The starting design was a 67-residue, three-helix minibinder modelled against a YqeY-like protein from an unclassified Markadamsvirinae virus. The target sequence may represent a single domain.

Target sequence: MQQVIEFLDQCIDGATRRKIFSAVTMYKTFKAELVRKFGKTPTWDEAAALAKTQIGNYEKAEKEAADRGLEYTPPLDEIEFLQEFIPQQMSESEIRSFFATSGLTNKGKLMKAIKDAHPNKYDGALAAQIAGEFNATDKFN

Starting binder sequence: QPVVMKFDSPEFDQALAQFAEQNGMTADELDALLQNADTADPAERELLRRFYRYAREFRYELLRRQQ

The binder's N-terminal loop lay across target residues including F7, Y27, W44 and F85. Its first two helices met target R18 and I20, while arginines of its third helix faced target D77 and E80. All structures and binding effects were predictions from computer models, not measurements. Each variant was built on, and compared with, the best design so far, termed the incumbent. Replacements always refer to binder positions.

With V to T at position 4 and R to E at position 45, the incumbent was predicted to remain the better binder. The variant could not be placed reliably. Binder V4 had rested against target F7, E84 and F85, and binder R45 had paired with target D77, so added polarity or charge repulsion could have been responsible.

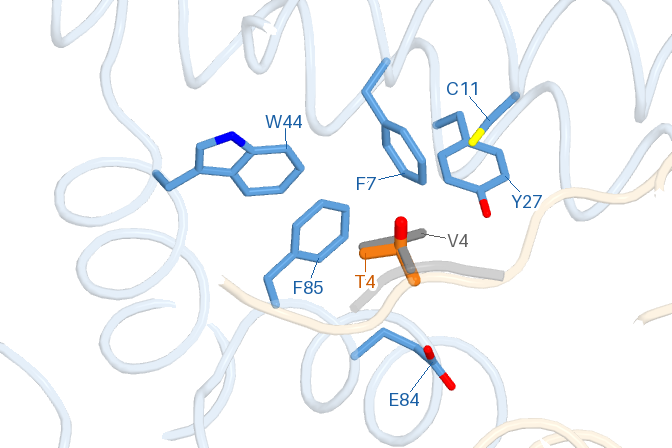
V to T at position 4 near target F7, E84 and F85, with the old side chain gray, the new one orange and target residues blue. Dashes in these pictures mark polar contacts in a single prediction; only those that persist from model to model count as bonds in the text.

After Q to F at position 1, predicted engagement of the target was essentially unchanged. Phenylalanine touched target M1 and W44 as glutamine had, while binder M5 lost its backbone hydrogen bond to target E84. The incumbent was kept.

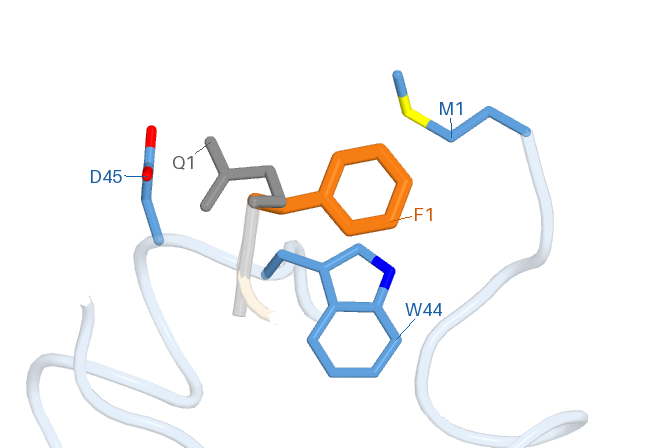
Q to F at position 1 near target M1, W44 and D45.

Between the incumbent and a variant with L to K at position 34, R to H at 56 and R to H at 64, the predicted better binder was the incumbent, by far. No dependable pose emerged. Lysine put a charge where leucine had covered target I20, and the shorter, mostly neutral histidine was unlikely to preserve the salt bridge from binder R56 to target E80.

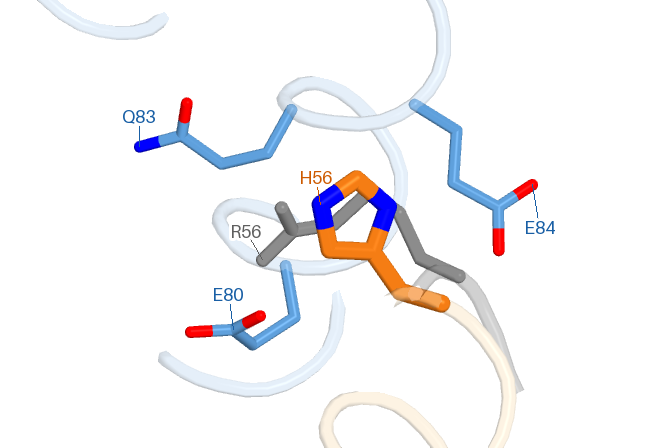
R to H at position 56, overlaid on the earlier design's pose, near target E80, Q83 and E84.

The combination of D to L at position 13, D to R at 31 and R to A at 53 was evaluated, and the prediction was unfavorable. Its placement was uncertain, but every replacement removed a salt-bridging side chain: both aspartates had paired with target R18, and the arginine with target E80.

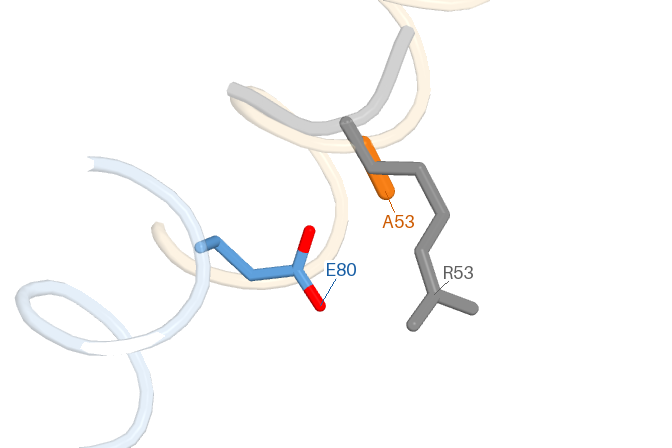
R to A at position 53 near target E80.

With D to E at position 31, the incumbent was predicted to be outperformed, and the variant succeeded it. The salt bridge to target R18 persisted, while binder F12 lost contact with target I20. The longer glutamate may have reached the arginine more comfortably, although the contacts alone did not explain the gain.

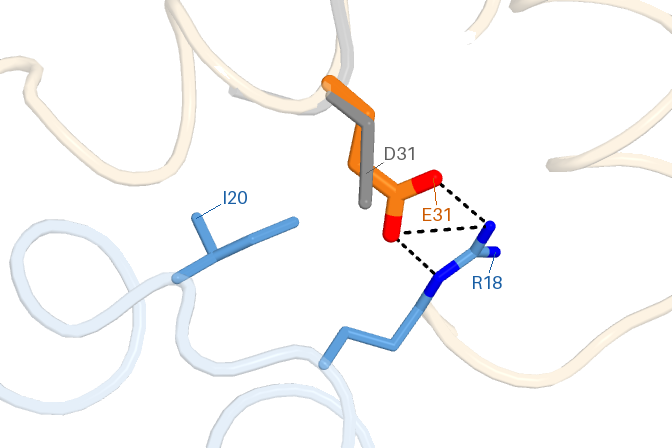
D to E at position 31 near target R18 and I20.

After D to N at position 13, R to Y at 56 and Y to W at 60, predicted engagement waned. Asparagine reduced a salt bridge with target R18 to a hydrogen bond. Tyrosine at 56 touched target E84 but forfeited the salt bridge to E80. Tryptophan, lacking the hydroxyl of binder Y60, held neither the backbone of target I86 nor Q88.

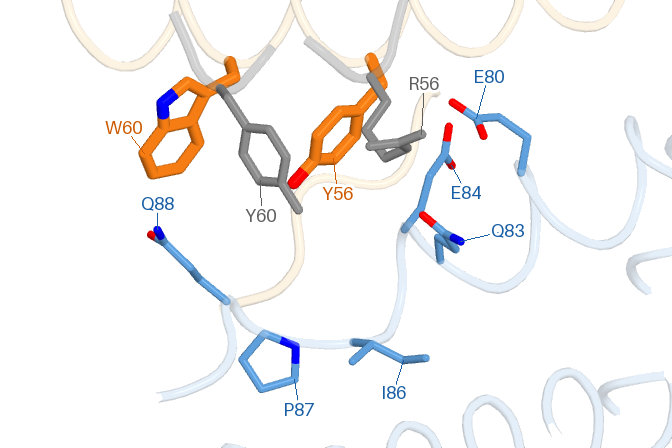
R to Y at position 56 and Y to W at 60 near target E80, Q83, E84, I86, P87 and Q88.

Of the incumbent and a variant with V to A at position 3 and F to P at 7, the predicted better binder was the variant, by a wide margin, and it became the incumbent. Binder A3 and V4 now hydrogen-bonded backbone to backbone with target E84, while binder M5 lost its bonds to target Y27 and E84. Proline gave up target I20 and A23 for C11 and G14, keeping A15, Y27 and the backbone bond to R18. Binder K6 also reached target Q2. The rigid proline may have helped reseat the loop, but neither replacement was tested alone.

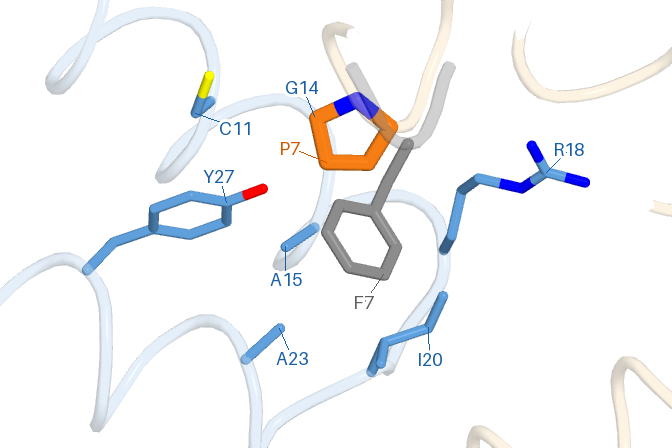
F to P at position 7 near target C11, G14, A15, R18, I20, A23 and Y27.

For K to N at position 6 with R to K at 45, the computed effect on binding was neutral, and the incumbent stayed. Asparagine touched target C11 in place of Q2, F7 and Q10, and lysine only grazed target D77. The original contacts thus appeared dispensable.

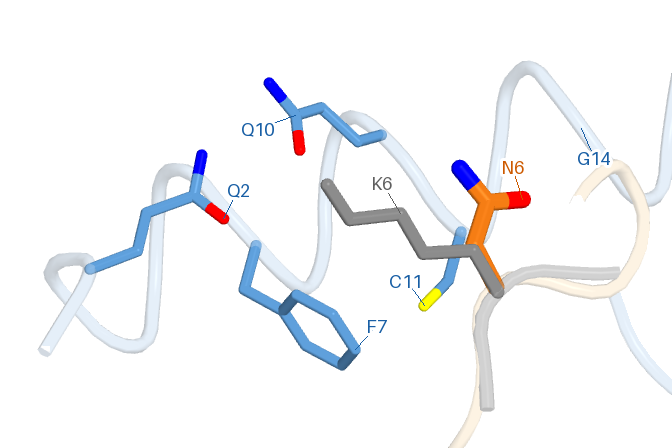
K to N at position 6 near target Q2, F7, Q10, C11 and G14.

With V to I at position 4, K to N at 6 and Y to R at 52, the incumbent was predicted to be matched, and it was retained. Isoleucine added contact with target Y27 but lost the backbone bond to E84. Asparagine bonded to the backbone of target Q10, and arginine formed a salt bridge with target E84. Gains and losses may have cancelled.

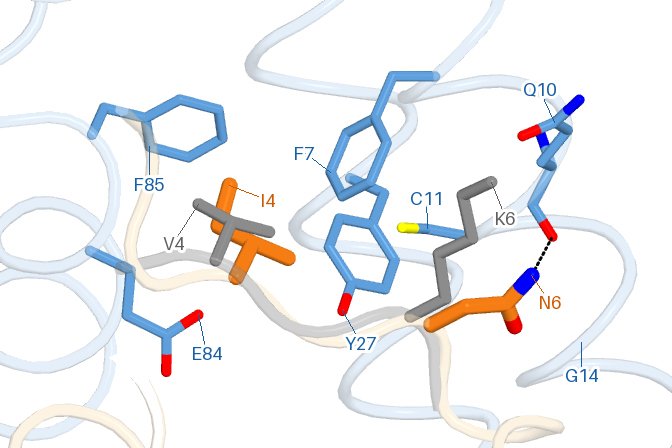
V to I at position 4 and K to N at 6 near target F7, Q10, Y27, E84 and F85.

Following V to S at position 4 and R to M at 53, modelled engagement weakened. Serine still bonded to the backbone of target E84 but no longer covered F85. Methionine lay against target E80 without a salt bridge, and binder R49 lost target D77. Reduced nonpolar contact and lost charge pairing were both plausible causes.

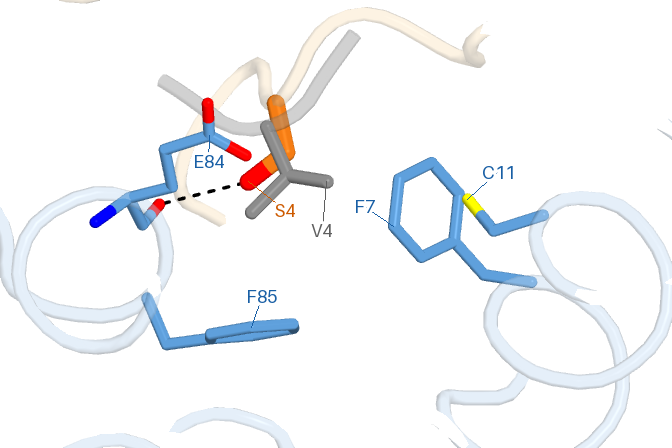
V to S at position 4 near target F7, C11, E84 and F85.

Set against a variant with V to Y at position 4, E to Y at 31 and R to H at 64, the incumbent was predicted to bind far better. Tyrosine at 4 reached target W44 but lost the backbone bond to E84. Tyrosine at 31 traded the salt bridge with target R18 for a hydrogen bond and packing, and histidine let go of target Q88. The added aromatic surface apparently did not compensate.

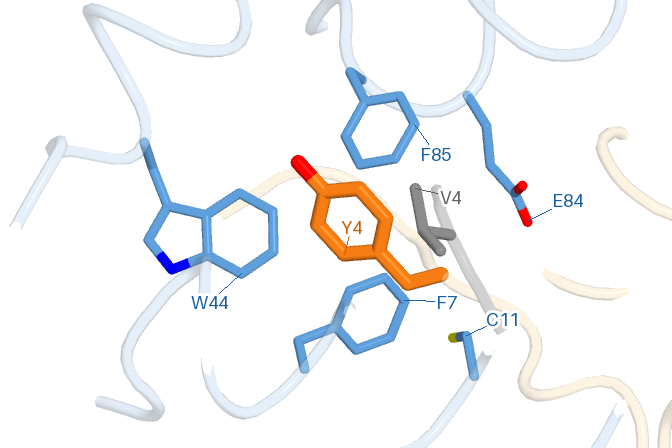
V to Y at position 4 near target F7, C11, W44, E84 and F85.

The prediction for K to R at position 6, L to M at 16 and Y to Q at 60 was unfavorable. Arginine lost the hydrogen bonds to target Q2 and Q10, while position 16 remained marginal. Glutamine lost the tyrosine's bond to the backbone of target I86 and its packing on P87, a likely cost. Binder R49 also lost its salt bridge to target D77.

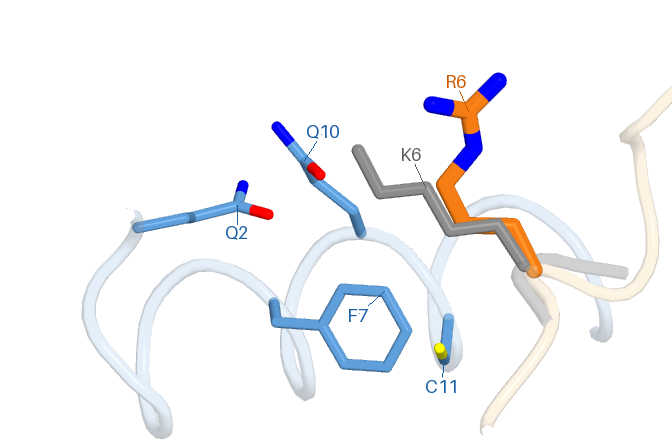
K to R at position 6 near target Q2, F7, Q10 and C11.

With L to K at position 34, Q to N at 35 and R to I at 49, the incumbent was expected to remain much the better binder. The models gave no trustworthy placement. Lysine again displaced the nonpolar partner of target I20, asparagine may have been too short to reach the backbone of target R18, and isoleucine could not pair with target D77.

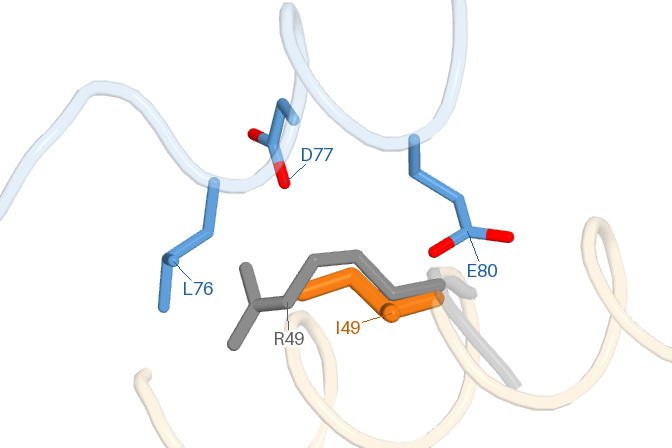
R to I at position 49, overlaid on the earlier design's pose, near target L76, D77 and E80.

After K to N at position 6 and R to V at 59, predicted engagement declined. Asparagine again settled against target C11, as in earlier neutral variants, and neither residue at 59 made lasting contact with the target. The contacts did not account for the decline.

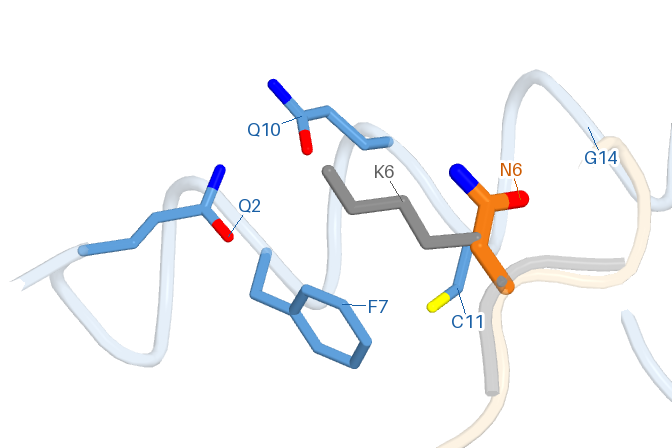
K to N at position 6 near target Q2, F7, Q10, C11 and G14.

Of the incumbent and a variant with D to E at position 38, Y to R at 52 and F to L at 58, the predicted better binder was the variant, which was carried forward. Glutamate newly reached target S22, and position 58 stayed off the interface. Where tyrosine had only skimmed the surface, arginine lay against target E80 and formed a salt bridge with E84. That suited the acidic patch, but the same replacement had appeared in a neutral variant and could not take sole credit.

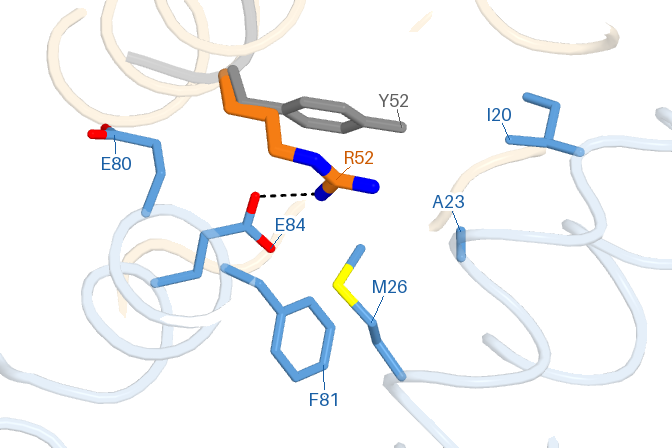
Y to R at position 52 near target I20, A23, M26, E80, F81 and E84.

When E to Q at position 31, Q to P at 35 and R to Y at 64 were evaluated together, the prediction was strongly unfavorable. Glutamine kept only a hydrogen bond to target R18. Proline lost the bond to that residue's backbone and may have distorted the binder's second helix. Tyrosine did not hold target Q88.

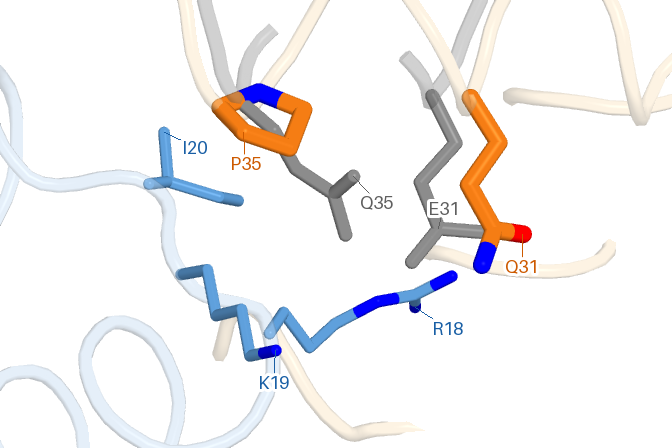
Q to P at position 35 and E to Q at 31 near target R18, K19 and I20.

With A to R at position 3 and P to F at 7, the incumbent was predicted to keep its lead. Arginine retained the backbone bond to target E84 and added bonds to I86 and Q88, but binder Y60 lost target I86 and P87, suggesting competition. Phenylalanine regained target I20 and A23 while losing C11. The result was consistent with a benefit from proline, without isolating it.

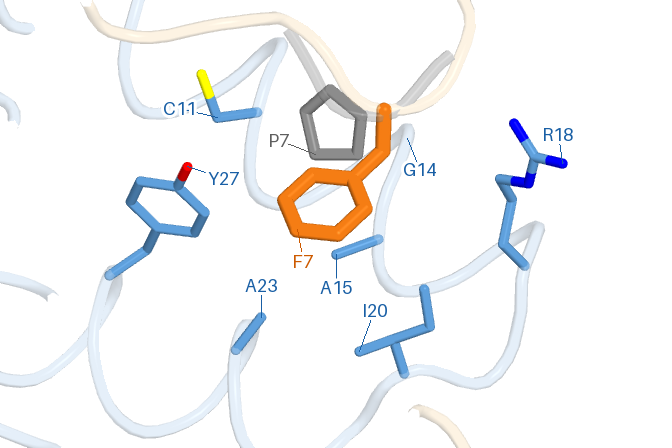
P to F at position 7 near target C11, G14, A15, R18, I20, A23 and Y27.

After K to R at position 6, L to M at 34 and A to V at 37, predicted engagement held steady, and the incumbent stood. Arginine packed against target F7, Q10 and C11 without the lysine's hydrogen bonds. Methionine preserved nonpolar contact with target I20, and valine met target S22 as binder E38 lost it.

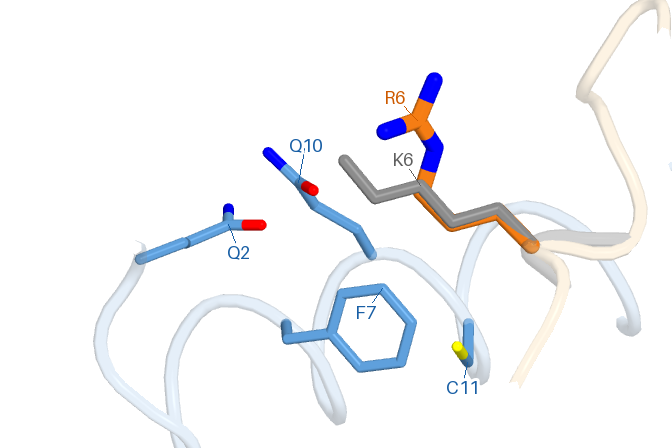
K to R at position 6 near target Q2, F7, Q10 and C11.

The best design overall carried V to A at position 3, F to P at 7, D to E at 31, D to E at 38, Y to R at 52 and F to L at 58. Its interface was modelled with confidence, and it was predicted to bind far better than the starting design.

Final binder sequence: QPAVMKPDSPEFDQALAQFAEQNGMTADELEALLQNAETADPAERELLRRFRRYARELRYELLRRQQ

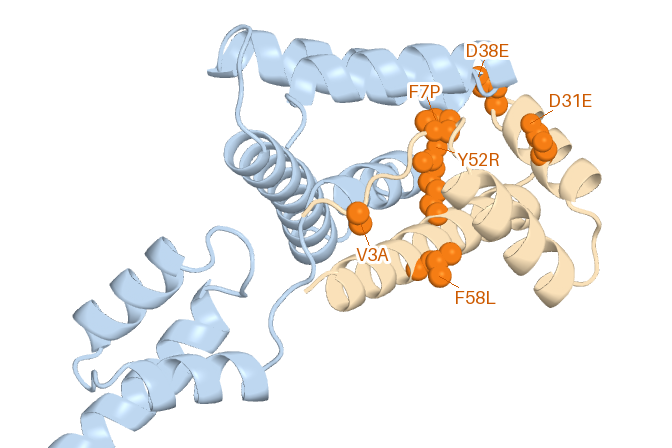
The final complex, with the target pale blue, the binder pale orange and side chains that differ from the start as orange spheres.

Since most replacements were made in groups, the preferences of individual positions remained inferences. In the binder's N-terminal loop, the predictions favored alanine at 3, whose backbone paired with target E84, together with proline at 7 against target C11, G14, A15 and Y27. Position 4 suited valine or isoleucine beside target F7 and F85, whereas positions 1 and 6 appeared tolerant.

Around target R18, the predictions favored acids at binder positions 13 and 31, with glutamate preferred at 31, and glutamine at 35 to reach the target backbone. Target I20 was best met by leucine or methionine at 34. Opposite target D77, E80 and E84, they favored arginines at binder positions 49, 52, 53 and 56, followed by binder Y60 and R64 against target I86 to Q88. They argued against removing these charge pairs, placing lysine at 34 or proline at 35, putting a polar or bulky aromatic residue at 4, or giving up the tyrosine at 60 or the arginine at 64.